Editing a minibinder against a Thermococcus HEPN domain-containing protein

The target is a HEPN domain-containing protein from Thermococcus.

Target sequence: MPDFDPKGFKLVGDYLSSLNNDSGAPPRDAINRTAVGRYYYSAFLQLREVLKNGLKKYPPSLCDKDLRDFIASLEGGSPHAAIIAFLEALKEEINDVRIRQVHNSMVYLRSLRNAADYDLKEMPEIKTPRGSEKVNFSSQSYVRKAQRKYSFVENLLDDEDGDKLEDIIRVRKNTVIDCIKRALKTLR

Starting minibinder: SKEELFKELKELAKEILKNQTEELVEKFAEVLSKLMPDYAKEFEGMAKSEDFEVEDAYENFVVVSFNNKAYTVKESEEGGEKVYELKIKKLN

Predicted starting complex, target first:
């Protein structure tokens, strides 16, 4: 039985983004708020699965309390915060532009999704790595921005021209363990 | 020099992040065209685009998005000399 592919949520986001304002269609604001959430969850679930699957293959000699605690955070404790904290640590250990872009993108997408879900103002204000930003969910530009942030995440996951995240986790185990330890300090 | 152009590119990117104006983006495109002259046509229209965004400006790279593409300008060292390259990735 095949597992659900989180890329399906990205496709739903694309579908919602392409809807016309035909008679009977929901308000554009509501459609776009929903689409943003799909882009975030697609990216989030893909990152979580790559991390879980890679870390669970580590040999017993690397499977200490910190590794187990981090996997537990991914599986139920604080998975959103755990992923962002890991990416923050990873960008500092590996000077790779794609990793910095994924961290920035996930922080932006999470802030944008939180506003899309909970902030009823016409022009919600979100906090980003660069400061405050007012967003307009009636404007297609913010859905396009969410699409761009998703694409940066997909590039690290699927890019054939460079090391994928799964390869980094498989090959650079000591670096990844150091990043996990730093991420746990942030979570605790 | 290309080192001076890259430094100016980073400073312009940081200024755009504070307050994006058409004038700043136009100057950014001009400096980028001087740094990467073989790609100058690729940057046409950048200042007029509503979808232009500085994605990151850091020690050895600048990333912008424009015209549904991501442009990464990276500074690296090869044999003690600075090397500048542009990578372009289509966004979807």
């Amino acid at each position: 039985m095949p597992d659900f592919d989180p890329k399906g949520f990205k496709l739903v986001g694309d579908y919602l983004s392409s809807l016309n304002n035909d008679s009977g269609a929901p308000p554009r604001d509501a459609i776009n708020r929903t689409a943003v959430g799909r882009y975030y969850y697609s990216a989030f679930l893909q990152l979580r699965e790559v991390l879980k699957n890679g870390l669970k293959k580590y040999p017993p000699s690397l499977c200490d309390k910190d590794l187990r605690d981090f996997i537990a955070s991914l599986e139920g404790g604080s998975p959103h915060a755990a992923i962002i904290a890991f990416l923050e640590a990873l960008k500092e250990e590996i000077n790779d532009v794609r990793i910095r872009q994924v961290h920035n993108s996930m922080v932006y997408l999470r802030s944008l999704r939180n506003a899309a879900d909970y902030d009823l103002k016409e022009m919600p204000e979100i906090k980003t790595p660069r400061g405050s930003e007012k967003v307009n969910f009636s404007s297609q530009s913010y859905v396009r921005k969410a699409q761009r942030k998703y694409s940066f995440v997909e590039n690290l996951l699927d890019d054939e021209d460079g090391d994928k995240l799964e390869d980094i986790i498989r090959v650079r185990k000591n670096t990844v363990i150091d990043c996990i330890k730093r991420a746990l300090k942030t979570l605790r | 020099s290309k080192e001076e152009l890259f430094k100016e590119l980073k400073e312009l990117a940081k200024e755009i992040l504070k307050n994006q104006t058409e004038e700043l983006v136009e100057k950014f495109a001009e400096v980028l065209s001087k740094l990467m002259p073989d790609y100058a046509k690729e940057f046409e229209g950048m200042a007029k685009s509503e979808d232009f965004e500085v994605e990151d400006a850091y020690e050895n790279f600048v990333v912008v998005s424009f015209n549904n593409k991501a442009y990464t300008v990276k500074e690296s060292e090869e044999g003690g000399e600075k090397v500048y390259e542009l990578k372009i990735k289509k966004l979807n």

All structures and effects on binding described here are computed, not measured.

Round 1: what does D to N at position 56 do?

Prediction: Affinity decreases. On the binder's first strand, D56 forms salt bridges with the target's R100 and R130. Asparagine is similar in size but neutral, and it only grazes R100, Q101 and N104. Losing the charge probably accounts for the drop, despite a new hydrogen bond from binder Y58 to R100.

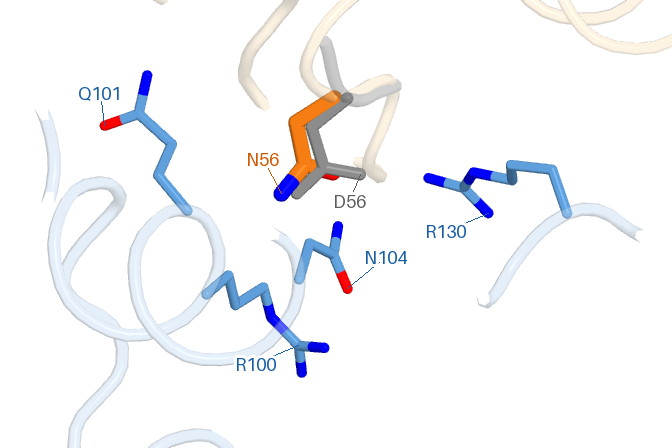
D to N at position 56 near R100, Q101, N104 and R130, with the old side chain gray, the new one orange and target residues blue. The close-ups each come from a single predicted structure, whose polar contacts are dashed; some don't hold up in repeat predictions, and the text doesn't count them.

Round 2: what about F to V at position 61, on the second strand?

Prediction: Affinity is essentially unchanged. F61 rests against target V97 and R100, while the smaller valine reaches only V97. The ring's contact with R100 seems to add little, and the working design keeps F61.

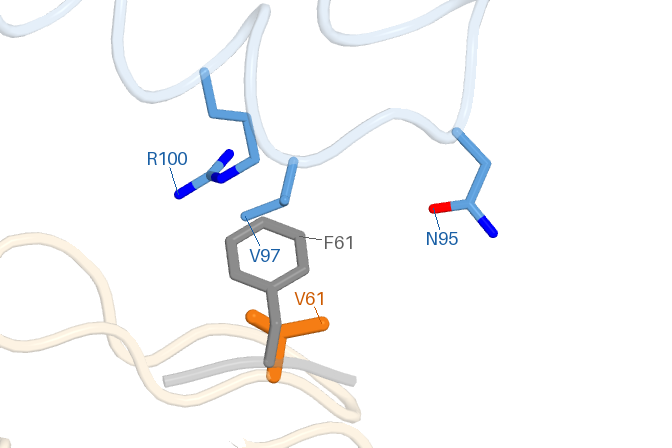
F to V at position 61, with target N95, V97 and R100.

Round 3: how does L to I at position 91 fare?

Prediction: The edit is expected to reduce affinity. In the binder's C-terminal loop, L91 lies against target R148 and S151. Isoleucine keeps only the R148 contact, and binder V63 loses its packing with target F152. Branching closer to the backbone may fit this surface less well.

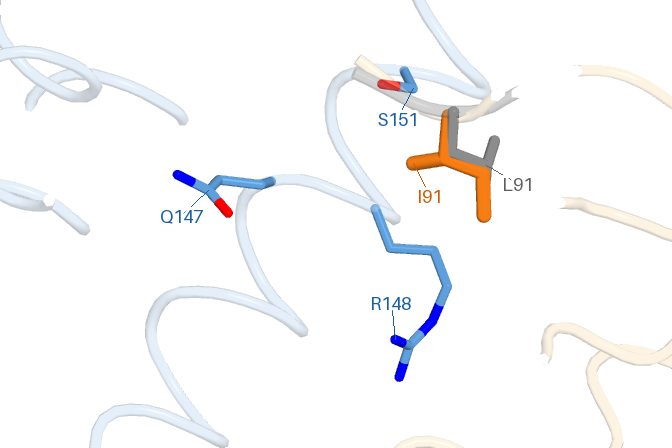
L to I at position 91, with target Q147, R148 and S151.

Round 4: what follows from N to F at position 60?

Prediction: Affinity falls. The binder's loop residue N60 hydrogen bonds to target N95. A phenylalanine side chain cannot make that bond and finds no lasting contact in its place, so the edit appears to give up a polar interaction for nothing.

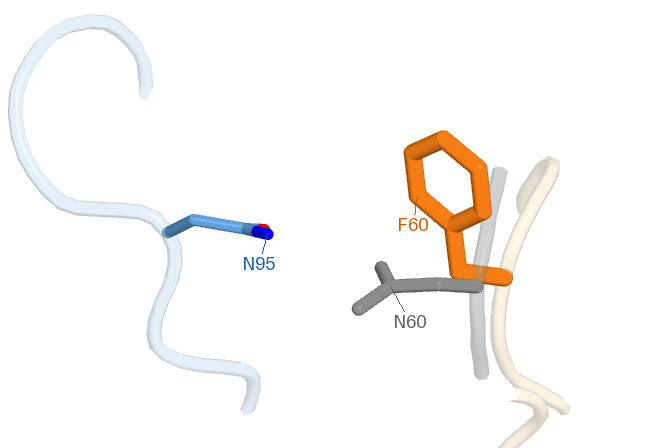
N to F at position 60, beside target N95.

Round 5: does T to S at position 72 make a difference?

Prediction: Affinity goes down. T72, on the third strand, packs against target V97. Serine lacks threonine's methyl group and hardly reaches the valine, while binder V63 loses contact with target F152. Even this small piece of nonpolar packing seems to count.

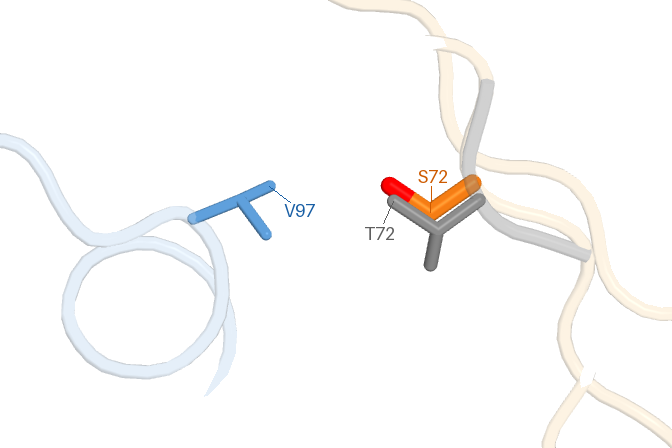
T to S at position 72, beside target V97.

Round 6: what happens with D to G at position 51?

Prediction: Affinity drops sharply. D51 sits in a binder loop and forms a salt bridge with target R144. With glycine, the binder cannot be placed reliably on the target, so there are no new contacts to read. Removing the charge and loosening the backbone could both contribute.

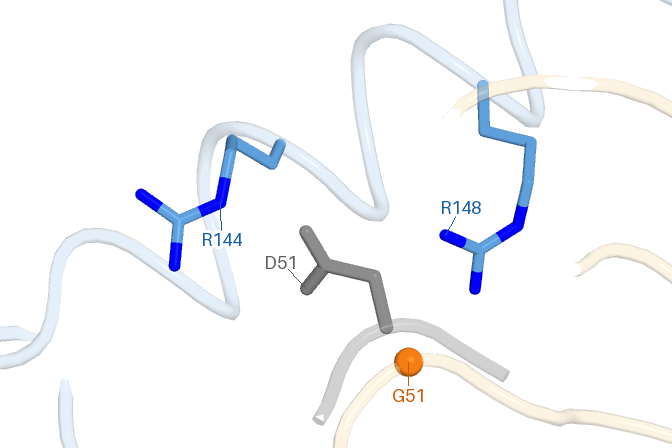
D to G at position 51, with target R144 and R148.

Round 7: what does N to Q at position 92, the binder's last residue, bring?

Prediction: Affinity stays about level. Both residues hydrogen bond to target S151 through the backbone, which needs no particular side chain. The longer glutamine also packs and hydrogen bonds with target Q147, to no evident benefit. N92 stays.

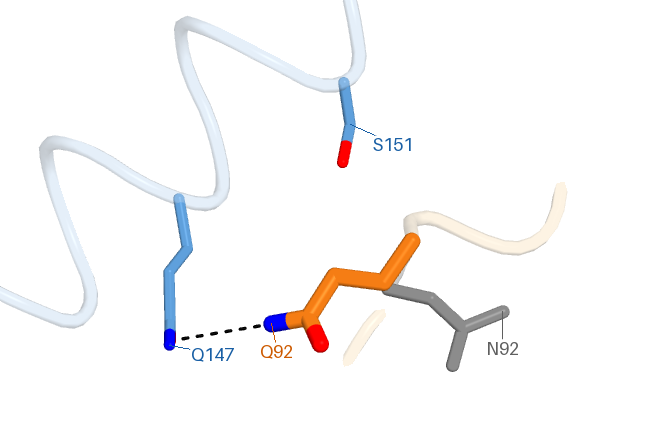
N to Q at position 92, with target Q147 and S151.

Round 8: and D to L at position 51?

Prediction: This is expected to reduce affinity. Leucine trades the salt bridge with target R144 for packing against it and a backbone hydrogen bond to R148. Binder E55 also loses its salt bridge with R148. The penalty is milder than with glycine, suggesting that a side chain helps here and an acidic one suits best.

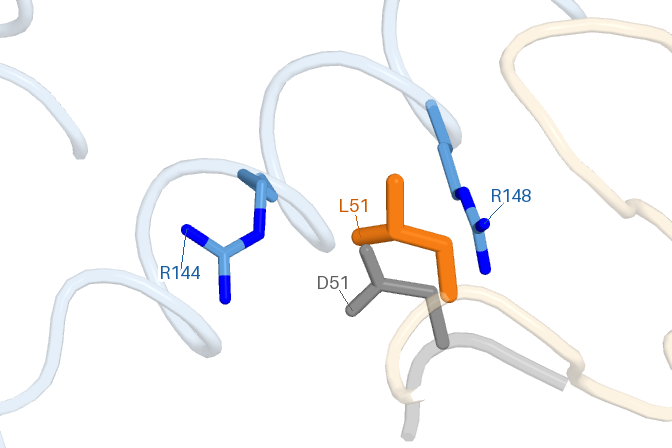
D to L at position 51, with target R144 and R148.

Round 9: how do L to M at position 17 and E to D at position 55 fare together?

Prediction: Affinity decreases steeply. On the first helix, M17 packs against target R130 as leucine does. On the first strand, the shorter D55 keeps its contacts with target K149 and F152 but loses the R148 salt bridge and the backbone hydrogen bond to R130. That points toward position 55, though the paired edits cannot be separated. The working design is still the starting sequence.

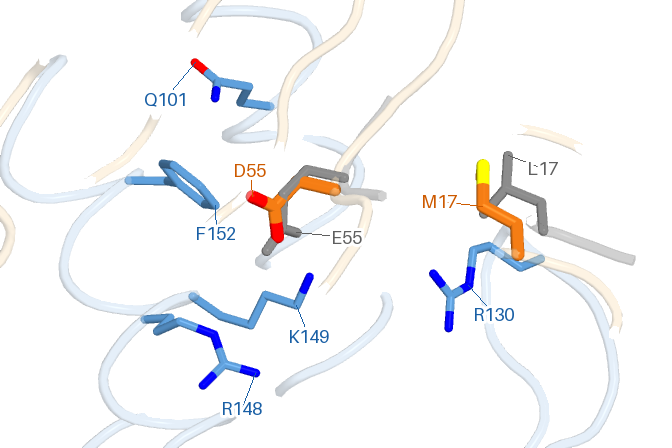
E to D at position 55 and L to M at position 17, with target Q101, R130, R148, K149 and F152.

Round 10: what is the effect of E to R at position 53?

Prediction: A large loss of affinity is expected. E53, on the first strand, forms salt bridges with target K145, R148 and K149. With arginine, no dependable bound arrangement emerges. The likely cause is repulsion from placing a positive charge against this basic cluster.

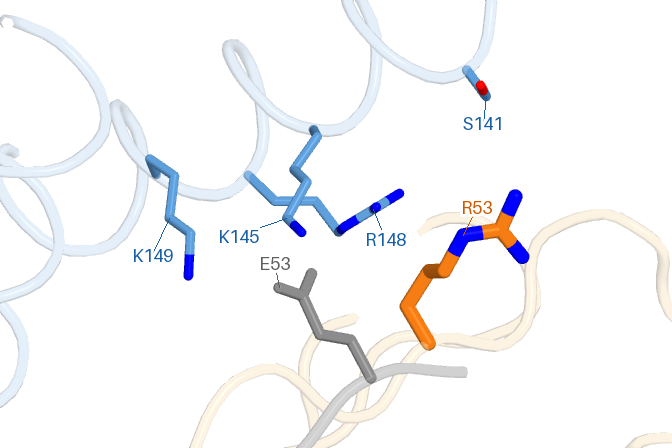
E to R at position 53, with target S141, K145, R148 and K149.

Round 11: what about L to F at position 91?

Prediction: Affinity increases. Phenylalanine keeps leucine's contacts with target R148 and S151 and extends to F152, while binder K89 gains a salt bridge with target D161. The broad aromatic ring seems to cover this helix well enough to outweigh the loss of binder E55 and S65 contacts with R148, and of V63 packing with F152. F91 enters the working design.

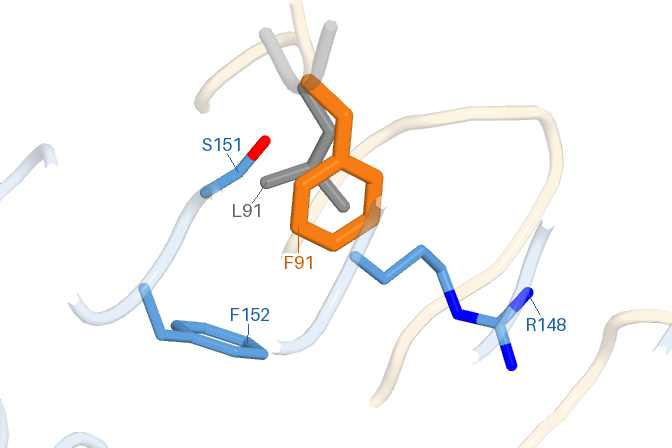
L to F at position 91, with target R148, S151 and F152.

Round 12: how does K to I at position 89 play out?

Prediction: Affinity declines. From the fourth strand, K89 touches target N155 and forms salt bridges with D159 and D161. Isoleucine packs against N155 and F152 but cannot pair with the acids, and binder F91 loses contact with F152. A positive charge appears more useful here than extra nonpolar surface.

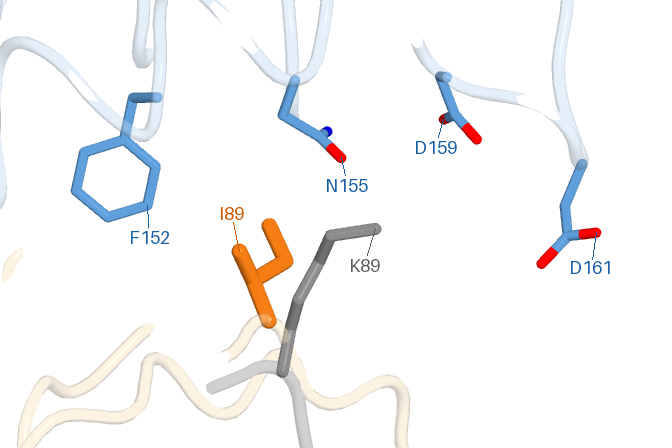
K to I at position 89, with target F152, N155, D159 and D161.

Round 13: what comes of A to W at position 57?

Prediction: The edit is expected to reduce affinity greatly. Neither residue makes steady contact with the target from this first-strand position, so direct contacts do not explain the result. Elsewhere, some hydrogen bonding is gained, but the salt bridges from binder E50 to target R144 and binder D56 to target R100 disappear. The bulky ring may disturb the binder's own structure.

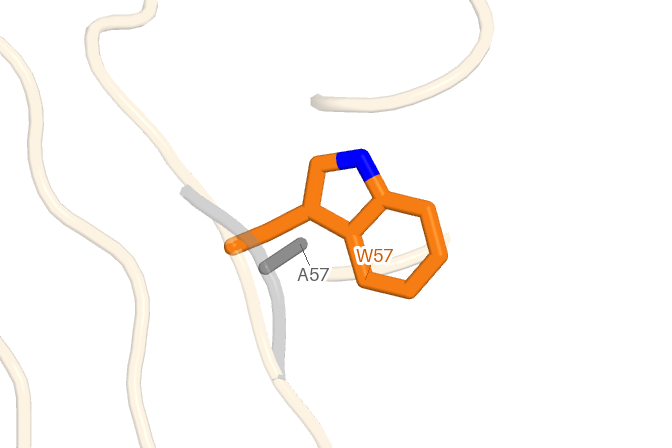
A to W at position 57, with no target residue close enough to be drawn.

Round 14: what about D to E at position 56 together with A to E at position 57?

Prediction: Affinity is lower. E56 swaps aspartate's salt bridge with target R100 for one with R130, packs against V97 and R100, and hydrogen bonds to N104. E57, like alanine, stays clear of the target. The richer contacts do not explain the decrease, and either edit could be responsible.

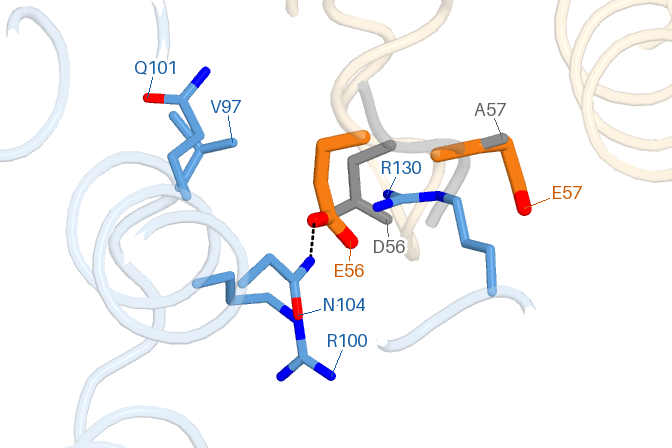
D to E at position 56 and A to E at position 57, with target V97, R100, Q101, N104 and R130.

Round 15: how does L to M at position 17 fare alongside V to L at position 63?

Prediction: The pair is expected to enhance affinity. M17 again preserves the contact with target R130. On the second strand, V63 only brushes target V97, Q101 and F152, whereas the longer leucine settles against them. Binder D51 also gains a salt bridge with R148, and binder E55 a hydrogen bond to Q101. Better filling at position 63 is a plausible reason, but neither edit is tested alone. Both join the working design.

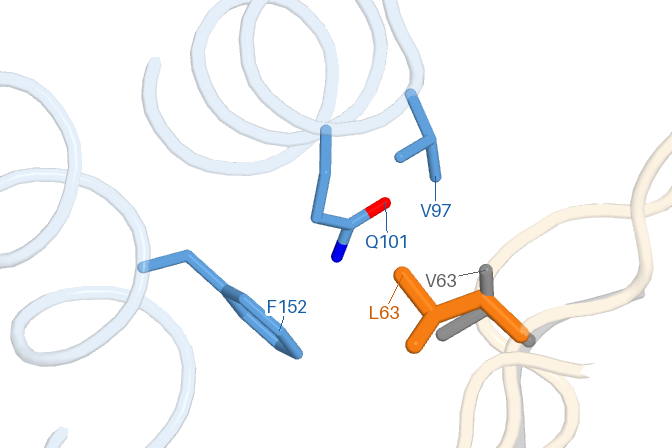
V to L at position 63, with target V97, Q101 and F152.

Round 16: what does F to W at position 61 do?

Prediction: Affinity rises. Tryptophan retains the packing against target V97 and R100 and spreads onto the loop residues N95 and D96. Since valine makes little difference here, the gain probably comes from reaching surface that neither smaller residue covers. W61 is kept.

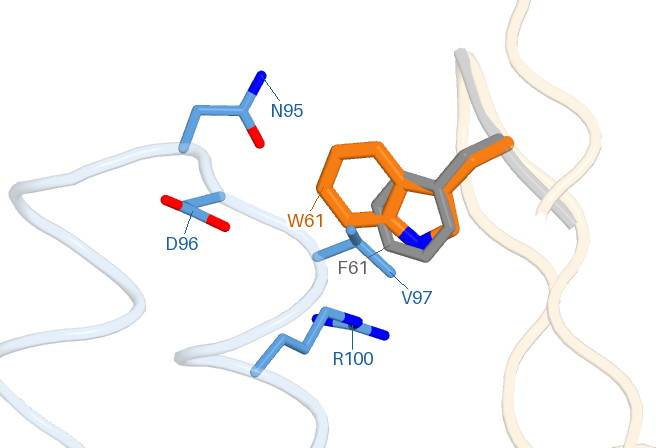
F to W at position 61, with target N95, D96, V97 and R100.

The best design overall carries M17, W61, L63 and F91. Its predicted affinity is far higher than that of the starting design, and its interface is modelled with confidence.

Final sequence: SKEELFKELKELAKEIMKNQTEELVEKFAEVLSKLMPDYAKEFEGMAKSEDFEVEDAYENWVLVSFNNKAYTVKESEEGGEKVYELKIKKFN

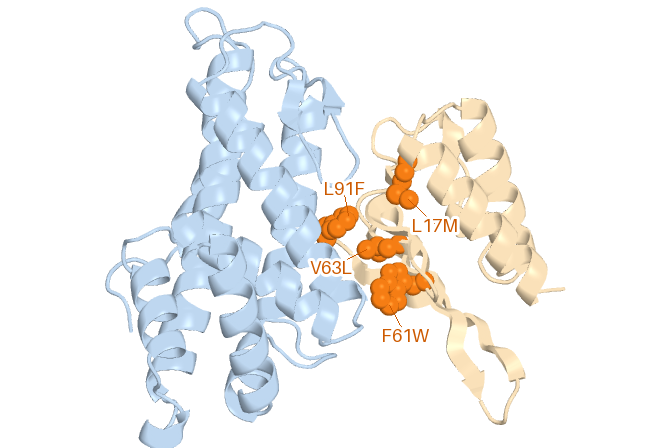
The final complex, with the target pale blue, the binder pale orange and side chains that differ from the start as orange spheres.

For this target, the predictions favor complementary charges around well-filled nonpolar contacts. Acidic binder residues at 50, 51, 53 and 55 face the basic patch of target R144, K145, R148 and K149, while D56 pairs with target R100. Across from target D159, the preferred charge is positive, supplied by binder K89.

For packing, the predictions favor tryptophan at binder position 61 over target N95, D96, V97 and R100, and phenylalanine at 91 against target R148, S151 and F152. Leucine at 63 fits between target V97, Q101 and F152, though its support comes from a paired edit with M17. Threonine at 72 is preferred to serine, and asparagine at 60 to phenylalanine.

The predictions argue against removing or reversing the charges at binder positions 51, 53, 56 and 89, and against isoleucine at 91. Tryptophan at 57, where the side chain makes no steady target contact, is strongly disfavored, and shortening E55 is suspect. Added bulk is expected to help only where it covers more target surface without giving up a useful charge.